User: I have an antibody Fv designed against a DUF1801 domain-containing protein from Flavobacteriaceae. How does it sit?

Target: MKPAEEYILKQQEPFKSILLHLQILIETNFEEVELLYKWKIPFYYLKGKPLCYFNATKKGYVDVGFYSKTPLTMYNEFVVSEKRKAVKSLRYSTLEEINNEVLVAVLTEAYRIRE

Starting design: VH: EVQLVESGGGLVQPGGSLRLSCAASGFTFTDYYMNWVRQAPGKGLEWVGEIEKESQGYTTHYAESVKGRFTISRDDSKNSLYLQMNSLKTEDTAVYYCARSNGEFDDDPIRPTYFDPWGQGTTVTVSS VL: DIVMTQTPLSLSVTPGQPASISCKSSQSLELFPGIYPLNWVLQKPGQSPQRLIYEESNQFSGVPDRFSGSGSGTDFTLKISRVEAEDVGVYYCMQDMDFVTFGQGTKLEIK

The predicted pose of the binder on its target:
Amino acid sequence: MKPAEEYILKQQEPFKSILLHLQILIETNFEEVELLYKWKIPFYYLKGKPLCYFNATKKGYVDVGFYSKTPLTMYNEFVVSEKRKAVKSLRYSTLEEINNEVLVAVLTEAYRIRE
Amino acid sequence: EVQLVESGGGLVQPGGSLRLSCAASGFTFTDYYMNWVRQAPGKGLEWVGEIEKESQGYTTHYAESVKGRFTISRDDSKNSLYLQMNSLKTEDTAVYYCARSNGEFDDDPIRPTYFDPWGQGTTVTVSS
Amino acid sequence: DIVMTQTPLSLSVTPGQPASISCKSSQSLELFPGIYPLNWVLQKPGQSPQRLIYEESNQFSGVPDRFSGSGSGTDFTLKISRVEAEDVGVYYCMQDMDFVTFGQGTKLEIK
Repeated sequence: MKPAEEYILKQQEPFKSILLHLQILIETNFEEVELLYKWKIPFYYLKGKPLCYFNATKKGYVDVGFYSKTPLTMYNEFVVSEKRKAVKSLRYSTLEEINNEVLVAVLTEAYRIRE
Repeated sequence: EVQLVESGGGLVQPGGSLRLSCAASGFTFTDYYMNWVRQAPGKGLEWVGEIEKESQGYTTHYAESVKGRFTISRDDSKNSLYLQMNSLKTEDTAVYYCARSNGEFDDDPIRPTYFDPWGQGTTVTVSS
Repeated sequence: DIVMTQTPLSLSVTPGQPASISCKSSQSLELFPGIYPLNWVLQKPGQSPQRLIYEESNQFSGVPDRFSGSGSGTDFTLKISRVEAEDVGVYYCMQDMDFVTFGQGTKLEIK
């Protein structure tokens, strides 16, 4: 079993279900995306560059992290910055919170506009 | 004070087995990843492997050079880390350090692994 | 595995003079733009290793200001602005982009 898949499958509910759903969404919507294990967490790479990572937090949410130094043109109200300059997050405490359109749109725009 | 103390080193013949221990004190052991790092005589540092904390299911990962021969375990009730070494080779001769790492953070990208503290080391000699 | 290559392997420095140690990785250590999981560790004579720098350029608490890290991509540098006698030891770079690997070490001595 690959380390990234091991990470996902070992998480407690509801985090395991959230992560599995996110995995399906990303792999369905991003052609040729590759799941790697970097920094001890799952990282998705698209065309050799990072798309996003998954972090099961102790604060009660799954953190989907991505690079976005420039504000996005849509769905910014769902994006969490906190004190970070360039890494941003979408956060999910329940499976029902996952909005497929928001996730795909945010990751697509962030990947396209970076650098 | 935060402290790690290794024990169990000694002289063993090739093909033999040895079990190392690392006693931890001064911190909440269950909250941390633990690692083994070794240093052959006159050589640099080599990561041997890690064991994750309880909330991550005690998952272990190993350097390719020891995979299948070494097993890392921990007993959180005794604040102890273990390294079971089987099928030992002369190239396994080294000082073995245990080291605490920060593993993961809840609300930030996972910070890089850095080792703090390190134990004093225990010497394993594999020789005929 | 990501191979870490340090140069020089040995360095002899007059007290008060600067020192510079290079570390090169076999592949890029860029997780995201500006984020590099590259650390520096010091092993003083007869002692266990100790932490110096995390995430390429950040000093741990208690590390003297004369130590600084920099770099990007595959090329990283540790600098000591004015070497002191207490700086003697072996310096290692290490990465944890993938599973941890160390450079060969650079031995720093006083002339």

Reply: Every structure and outcome here is computed, with effects judged from modelled interfaces rather than measured. H: and L: mark the heavy and light chains, each numbered sequentially; unprefixed residues are the target's.

L:Phe32 nestles among Phe43, Pro50, Tyr53, Phe66, Tyr67 and Val87. Both chains surround Trp39, while H:Glu50, H:Glu52 and H:Asp107 form salt bridges with Lys40, Lys10 and Lys59, respectively.

User: In CDR-H3, H:Ser101 has no stable contact and H:Ile110 rests on Trp39. Which way does H:Ser101→Glu/H:Ile110→Asp shift affinity?

Reply: Upward; predicted affinity rises, and this becomes the baseline. H:Glu101 lies against Lys40 and forms a salt bridge, while H:Thr113 leaves that lysine. H:Asp110 only grazes Lys85, and H:Asp107 gains a backbone hydrogen bond to Arg84. The new charge pair plausibly helps, though neither swap is isolated.

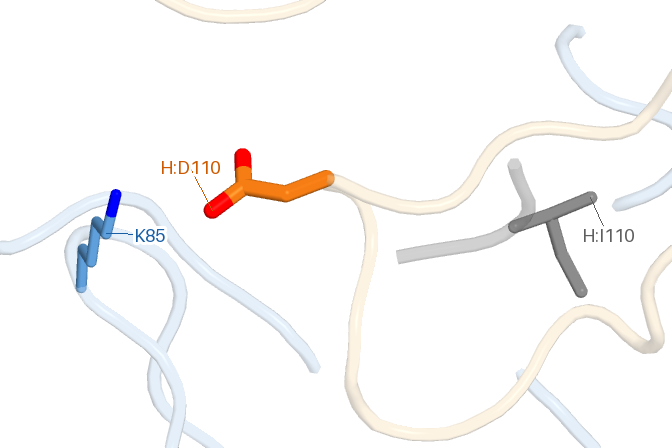
H:Ile110→Asp near Lys85, with the old binder overlaid on the new pose, the old side chain gray, the new orange and target residues blue. These views use one predicted model apiece and draw its polar contacts as dashes; a bond that most other predictions lack is treated as absent in the text.

User: L:Phe32 in CDR-L1 has its six hydrophobic neighbours; L:Met97 in CDR-L3 touches Lys38 and hydrogen-bonds to Trp39, backbone to backbone. Suppose L:Phe32→Leu/L:Met97→Leu is introduced. What happens?

Reply: Binding is predicted to weaken, so the baseline stays. L:Leu97 preserves both contacts, but L:Leu32 reaches only Phe43. Leucine probably underfills a patch suited to a broad aromatic ring.

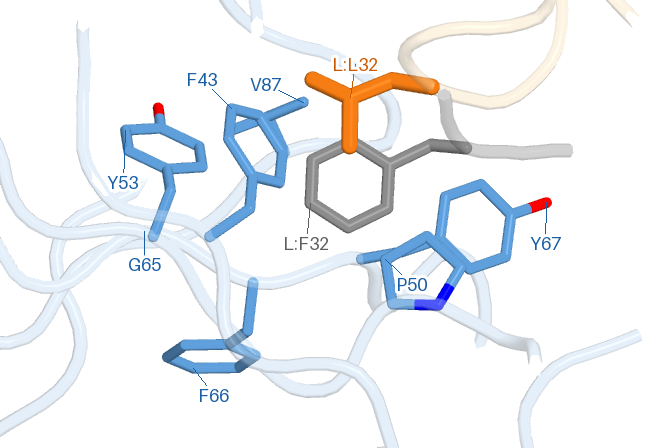
L:Phe32→Leu with Phe43, Pro50, Tyr53, Phe66, Tyr67 and Val87.

User: H:Gly103 makes no lasting contact, and L:Asp98 pairs with Lys38. Would one anticipate H:Gly103→Val/L:Asp98→Glu binding less well?

Reply: No; better binding is predicted, and both swaps carry forward. H:Val103 leans on Lys40, and L:Glu98 lies along Lys38 while keeping the salt bridge. H:Asp106 meets Lys58, though H:Asp107 loses its Arg84 bond. Either swap may help by covering a lysine's hydrocarbon stem.

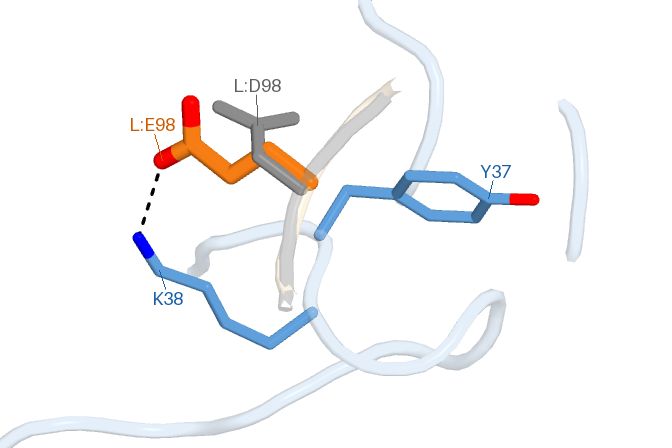
L:Asp98→Glu beside Tyr37 and Lys38.

User: H:Arg111 just brushes Trp39, and L:Met97 still holds Lys38 and the Trp39 backbone. Does H:Arg111→Pro/L:Met97→Leu make the binder stick better?

Reply: No, modelled binding worsens, and neither is kept. H:Pro111 presses on Trp39 and L:Leu97 retains methionine's contacts. L:Ile35 loses Trp39, while H:Asp107 moves clear of the like-charged Glu82. This round alone cannot assign the loss.

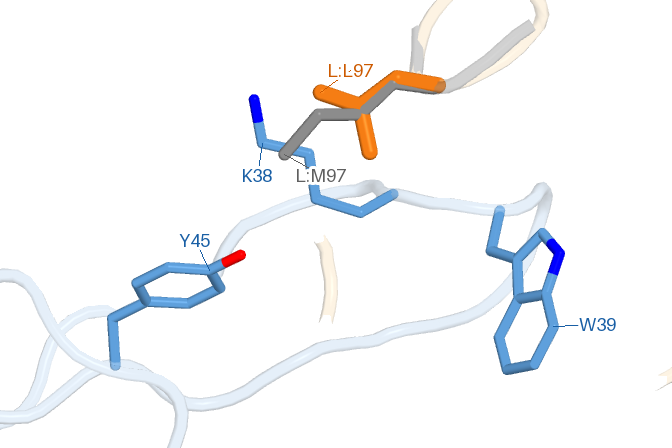
L:Met97→Leu with Lys38, Trp39 and Tyr45.

User: Starting from that same light touch on Trp39, how does H:Arg111→Pro fare alone?

Reply: It fares worse in the prediction and is dropped, so the previous loss need not involve L:Leu97. Proline again sits against Trp39, and the contacts do not explain the decline. Its rigid backbone may restrict CDR-H3 unfavorably.

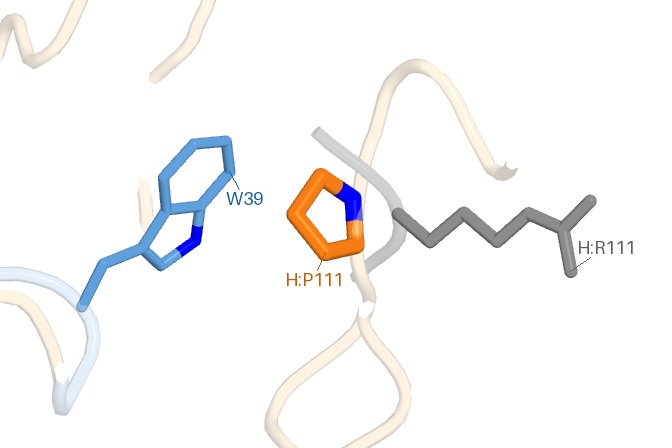
H:Arg111→Pro beside Trp39.

User: H:Ser55 in CDR-H2 has no consistent partner. Predict the direction in which H:Ser55→Leu shifts affinity.

Reply: Neither direction; expected affinity is about unchanged, and the baseline stands. Leucine contacts Phe15, Ala56 and Thr57 and makes a backbone hydrogen bond with Gln12. However, H:Glu52 and H:Gln56 release Lys10, so gains and losses may cancel.

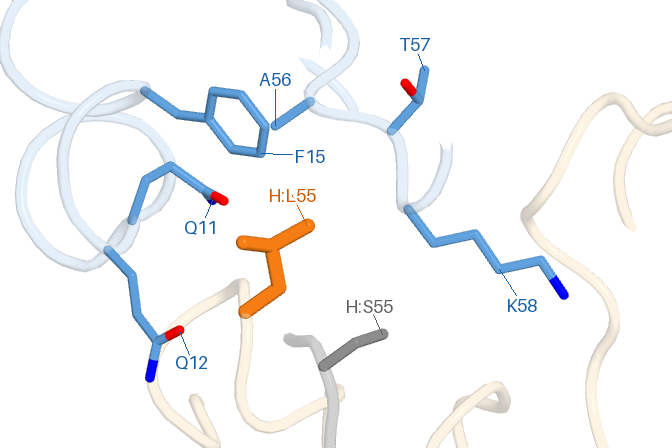
H:Ser55→Leu with Gln12, Phe15, Ala56 and Thr57.

User: H:Asp107 pairs with Lys59 but lies near Glu82, and L:Asp96 pairs with Lys40. Suppose H:Asp107→Lys/L:Asp96→Arg goes in. What happens to binding?

Reply: It is predicted to weaken greatly, and the pair is discarded. H:Lys107 finds no stable partner, and L:Arg96 puts positive charge beside Lys40. H:Val103 loses Lys40, and hydrogen bonds to Gln11 and Glu6 disappear. Two broken salt bridges plus repulsion are the likely cause.

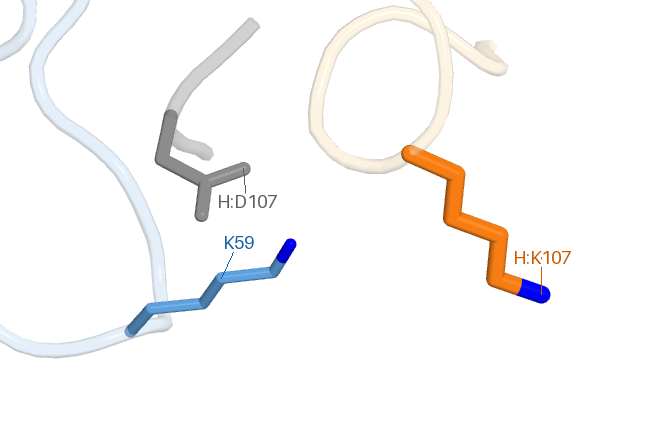
H:Asp107→Lys near Lys59, with the old binder overlaid on the new pose.

User: H:Pro109 rests against Trp39. Would one anticipate weaker binding from H:Pro109→Gly?

Reply: No; stronger binding is expected, making this the baseline. Glycine only skims Trp39, Tyr53, Arg84 and Val87, but its neighbours rearrange. H:Phe105 moves from Ile41 to Tyr53, H:Asp107 trades Lys59 for Lys83, and H:Asp106 leaves Lys58. Added flexibility probably lets the loop settle better.

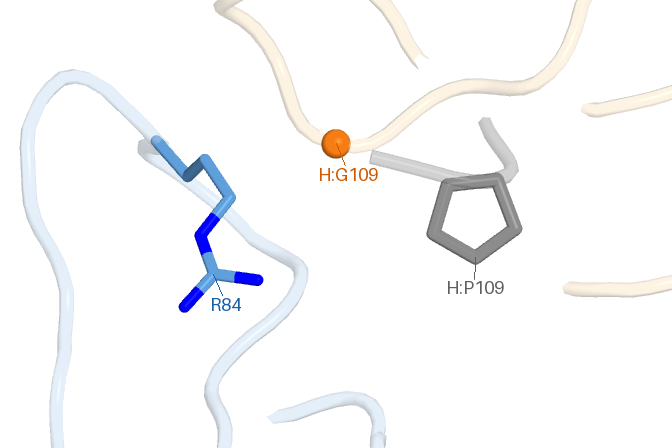
H:Pro109→Gly near Arg84, with the old binder overlaid on the new pose.

User: H:Glu52 pairs with Lys10 and hydrogen-bonds to Tyr37; H:Gln56 hydrogen-bonds to Lys10 and Gln11. In your view, does H:Glu52→Asn/H:Gln56→Asn improve the grip?

Reply: No, computed binding stays roughly where it is, as does the baseline. H:Asn52 hardly reaches Tyr37, while H:Asn56 keeps the Gln11 bond and meets Tyr7. New packing, including H:His61 on Tyr37, may offset the lost bonds to Lys10.

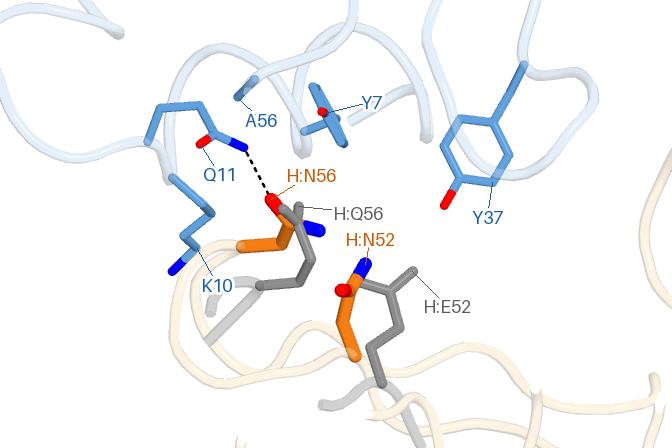
H:Glu52→Asn/H:Gln56→Asn with Tyr7, Lys10, Gln11 and Tyr37.

User: With H:Glu52 on Lys10 and Tyr37, and H:Val103 against Lys40, how does H:Glu52→Asn/H:Val103→Ile fare?

Reply: About equally, by prediction, so neither is adopted. Both new residues lack stable contacts, but H:His61 gains Tyr37 and L:Glu98 settles against Lys38. The old contacts seem replaceable.

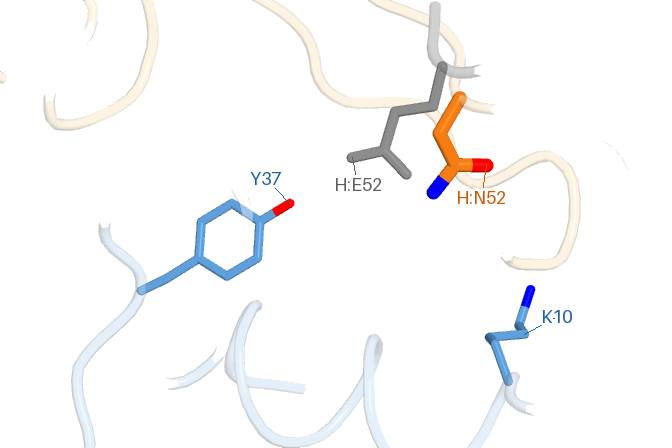
H:Glu52→Asn with Lys10 and Tyr37.

User: H:Arg111 now lies against Trp39 and hydrogen-bonds to it, while L:Asp96 pairs with Lys40. Which way does H:Arg111→Met/L:Asp96→Asn move affinity?

Reply: Downward; predicted affinity drops, and the baseline holds. H:Met111 merely grazes Trp39, and L:Asn96 scarcely reaches Trp39 or Lys40. Methionine lacks arginine's side-chain hydrogen-bond donors and asparagine lacks aspartate's charge, so either could be responsible.

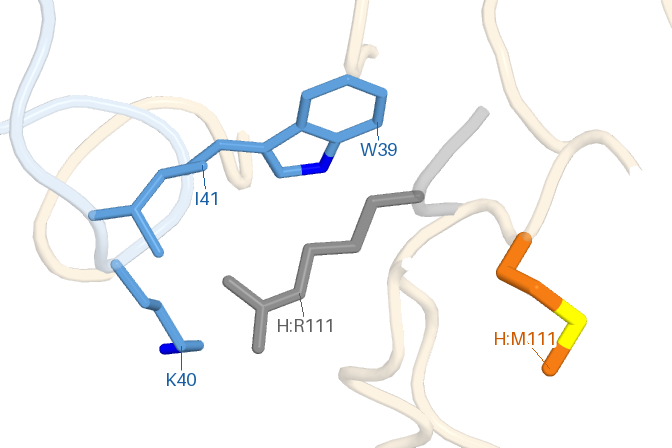
H:Arg111→Met with Trp39, Lys40 and Ile41.

User: L:Phe32 fills its hydrophobic patch, and L:Met97 contacts Lys38 and the Trp39 backbone. What if L:Phe32→Leu/L:Met97→Val is introduced?

Reply: Binding is expected to weaken, so both are set aside. Valine preserves methionine's contacts, whereas L:Leu32 keeps only Phe43, Pro50 and Tyr53. That again points toward the missing ring, without isolating it.

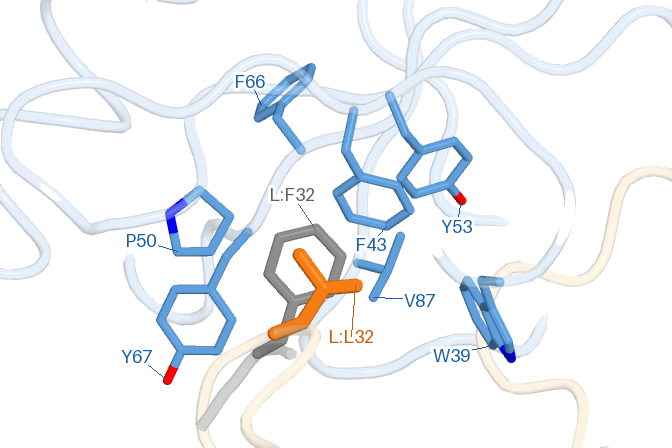
L:Phe32→Leu amid Trp39, Phe43, Pro50, Tyr53, Phe66, Tyr67 and Val87.

User: H:Glu104 in CDR-H3 forms a salt bridge with Lys58. Would one anticipate H:Glu104→Tyr binding less well?

Reply: Yes, weaker binding is predicted, and glutamate stays. Tyrosine lies against Trp39 instead, while H:Arg111 loses its bond to the Trp39 backbone and H:Phe105 leaves Asn55. The bulky, neutral ring may disturb its neighbours as well as removing a charge.

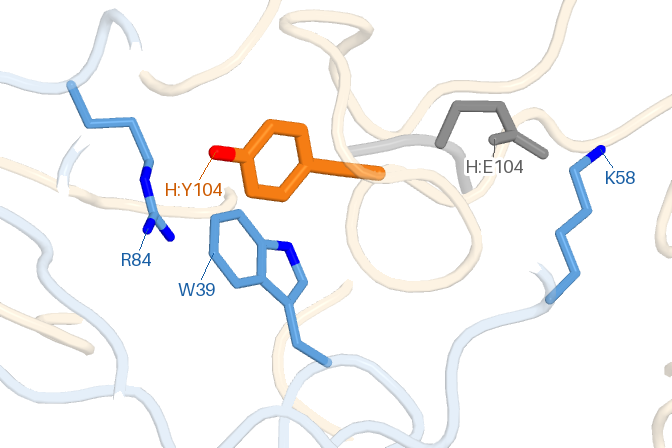
H:Glu104→Tyr with Trp39, Lys58 and Arg84.

User: H:Gln56 holds Lys10 and Gln11, and L:Phe32 occupies the patch around Phe43. Does H:Gln56→Asn/L:Phe32→Leu make it stick better?

Reply: No, modelled binding is far worse, and the baseline remains. H:Asn56 only brushes Tyr7, Lys10 and Gln11; L:Leu32 touches Trp39, Phe43 and Pro50. H:Glu52 and H:Thr59 also lose their bonds to Lys10. Since H:Asn56 is tolerated in another pairing, loosening two regions together may explain the size of the drop.

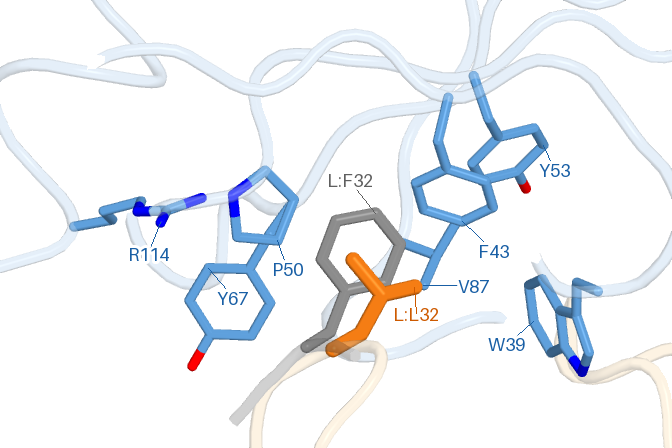
L:Phe32→Leu with Trp39, Phe43, Pro50, Tyr53, Tyr67, Val87 and Arg114.

User: H:Thr59 hydrogen-bonds to Lys10, and H:Glu104 pairs with Lys58. How does H:Thr59→Phe/H:Glu104→Asp fare?

Reply: It is predicted to fare about equally and is not retained. H:Phe59 covers Glu6 and Lys10, while H:Asp104 has no steady partner and hydrogen bonds to Tyr37 and Gln11 vanish. Either the new packing compensates or the Lys58 bridge matters little.

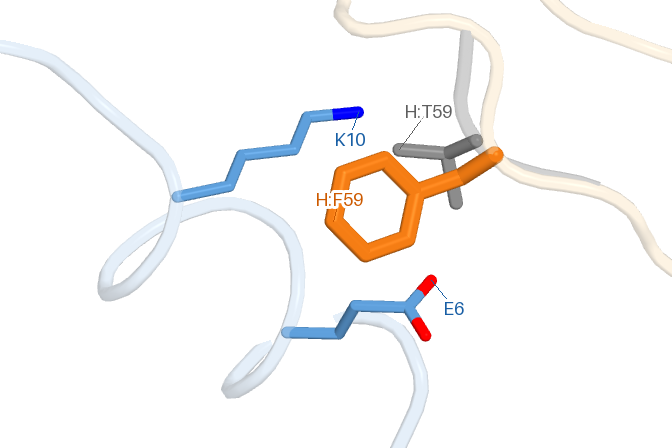
H:Thr59→Phe beside Glu6 and Lys10.

User: Which design comes out best overall?

Reply: The one carrying H:Ser101→Glu/H:Gly103→Val/H:Pro109→Gly/H:Ile110→Asp/L:Asp98→Glu. It is predicted to bind far better than the start, with a confidently modelled interface.

Final design: VH: EVQLVESGGGLVQPGGSLRLSCAASGFTFTDYYMNWVRQAPGKGLEWVGEIEKESQGYTTHYAESVKGRFTISRDDSKNSLYLQMNSLKTEDTAVYYCARENVEFDDDGDRPTYFDPWGQGTTVTVSS VL: DIVMTQTPLSLSVTPGQPASISCKSSQSLELFPGIYPLNWVLQKPGQSPQRLIYEESNQFSGVPDRFSGSGSGTDFTLKISRVEAEDVGVYYCMQDMEFVTFGQGTKLEIK

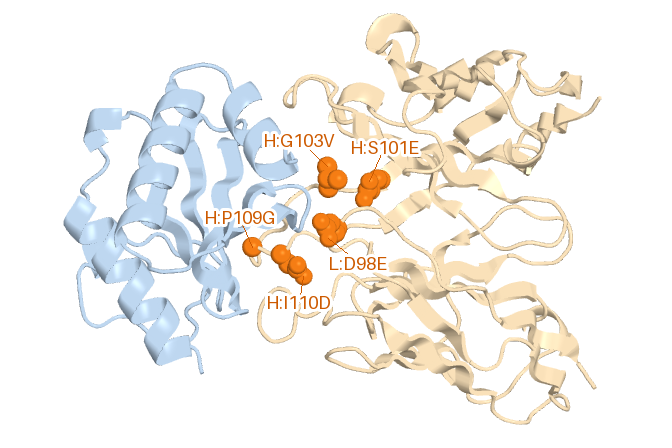
The whole final complex, with the target pale blue, the binder pale orange and side chains that differ from the start as orange spheres.

User: What does this target want from a binder?

Reply: The predictions favor acidic side chains facing its lysines: H:Glu50, H:Glu101 and L:Asp96 around Lys40, L:Glu98 at Lys38, and H:Asp107 at Lys83. They also favor an aromatic ring at L:Phe32 for the hydrophobic patch, hydrogen bonding from H:Arg111 to Trp39, and flexible glycine at H:Gly109, the only gain traced to a single swap. L:Met97 supplies a backbone bond that survives substitution, and several CDR-H2 changes are tolerated without benefit.

They disfavor proline in place of H:Arg111 and tyrosine in place of H:Glu104. On the evidence of paired swaps, they also argue against shrinking L:Phe32 to leucine, removing the charge of L:Asp96, or placing positive charges against this lysine-rich surface.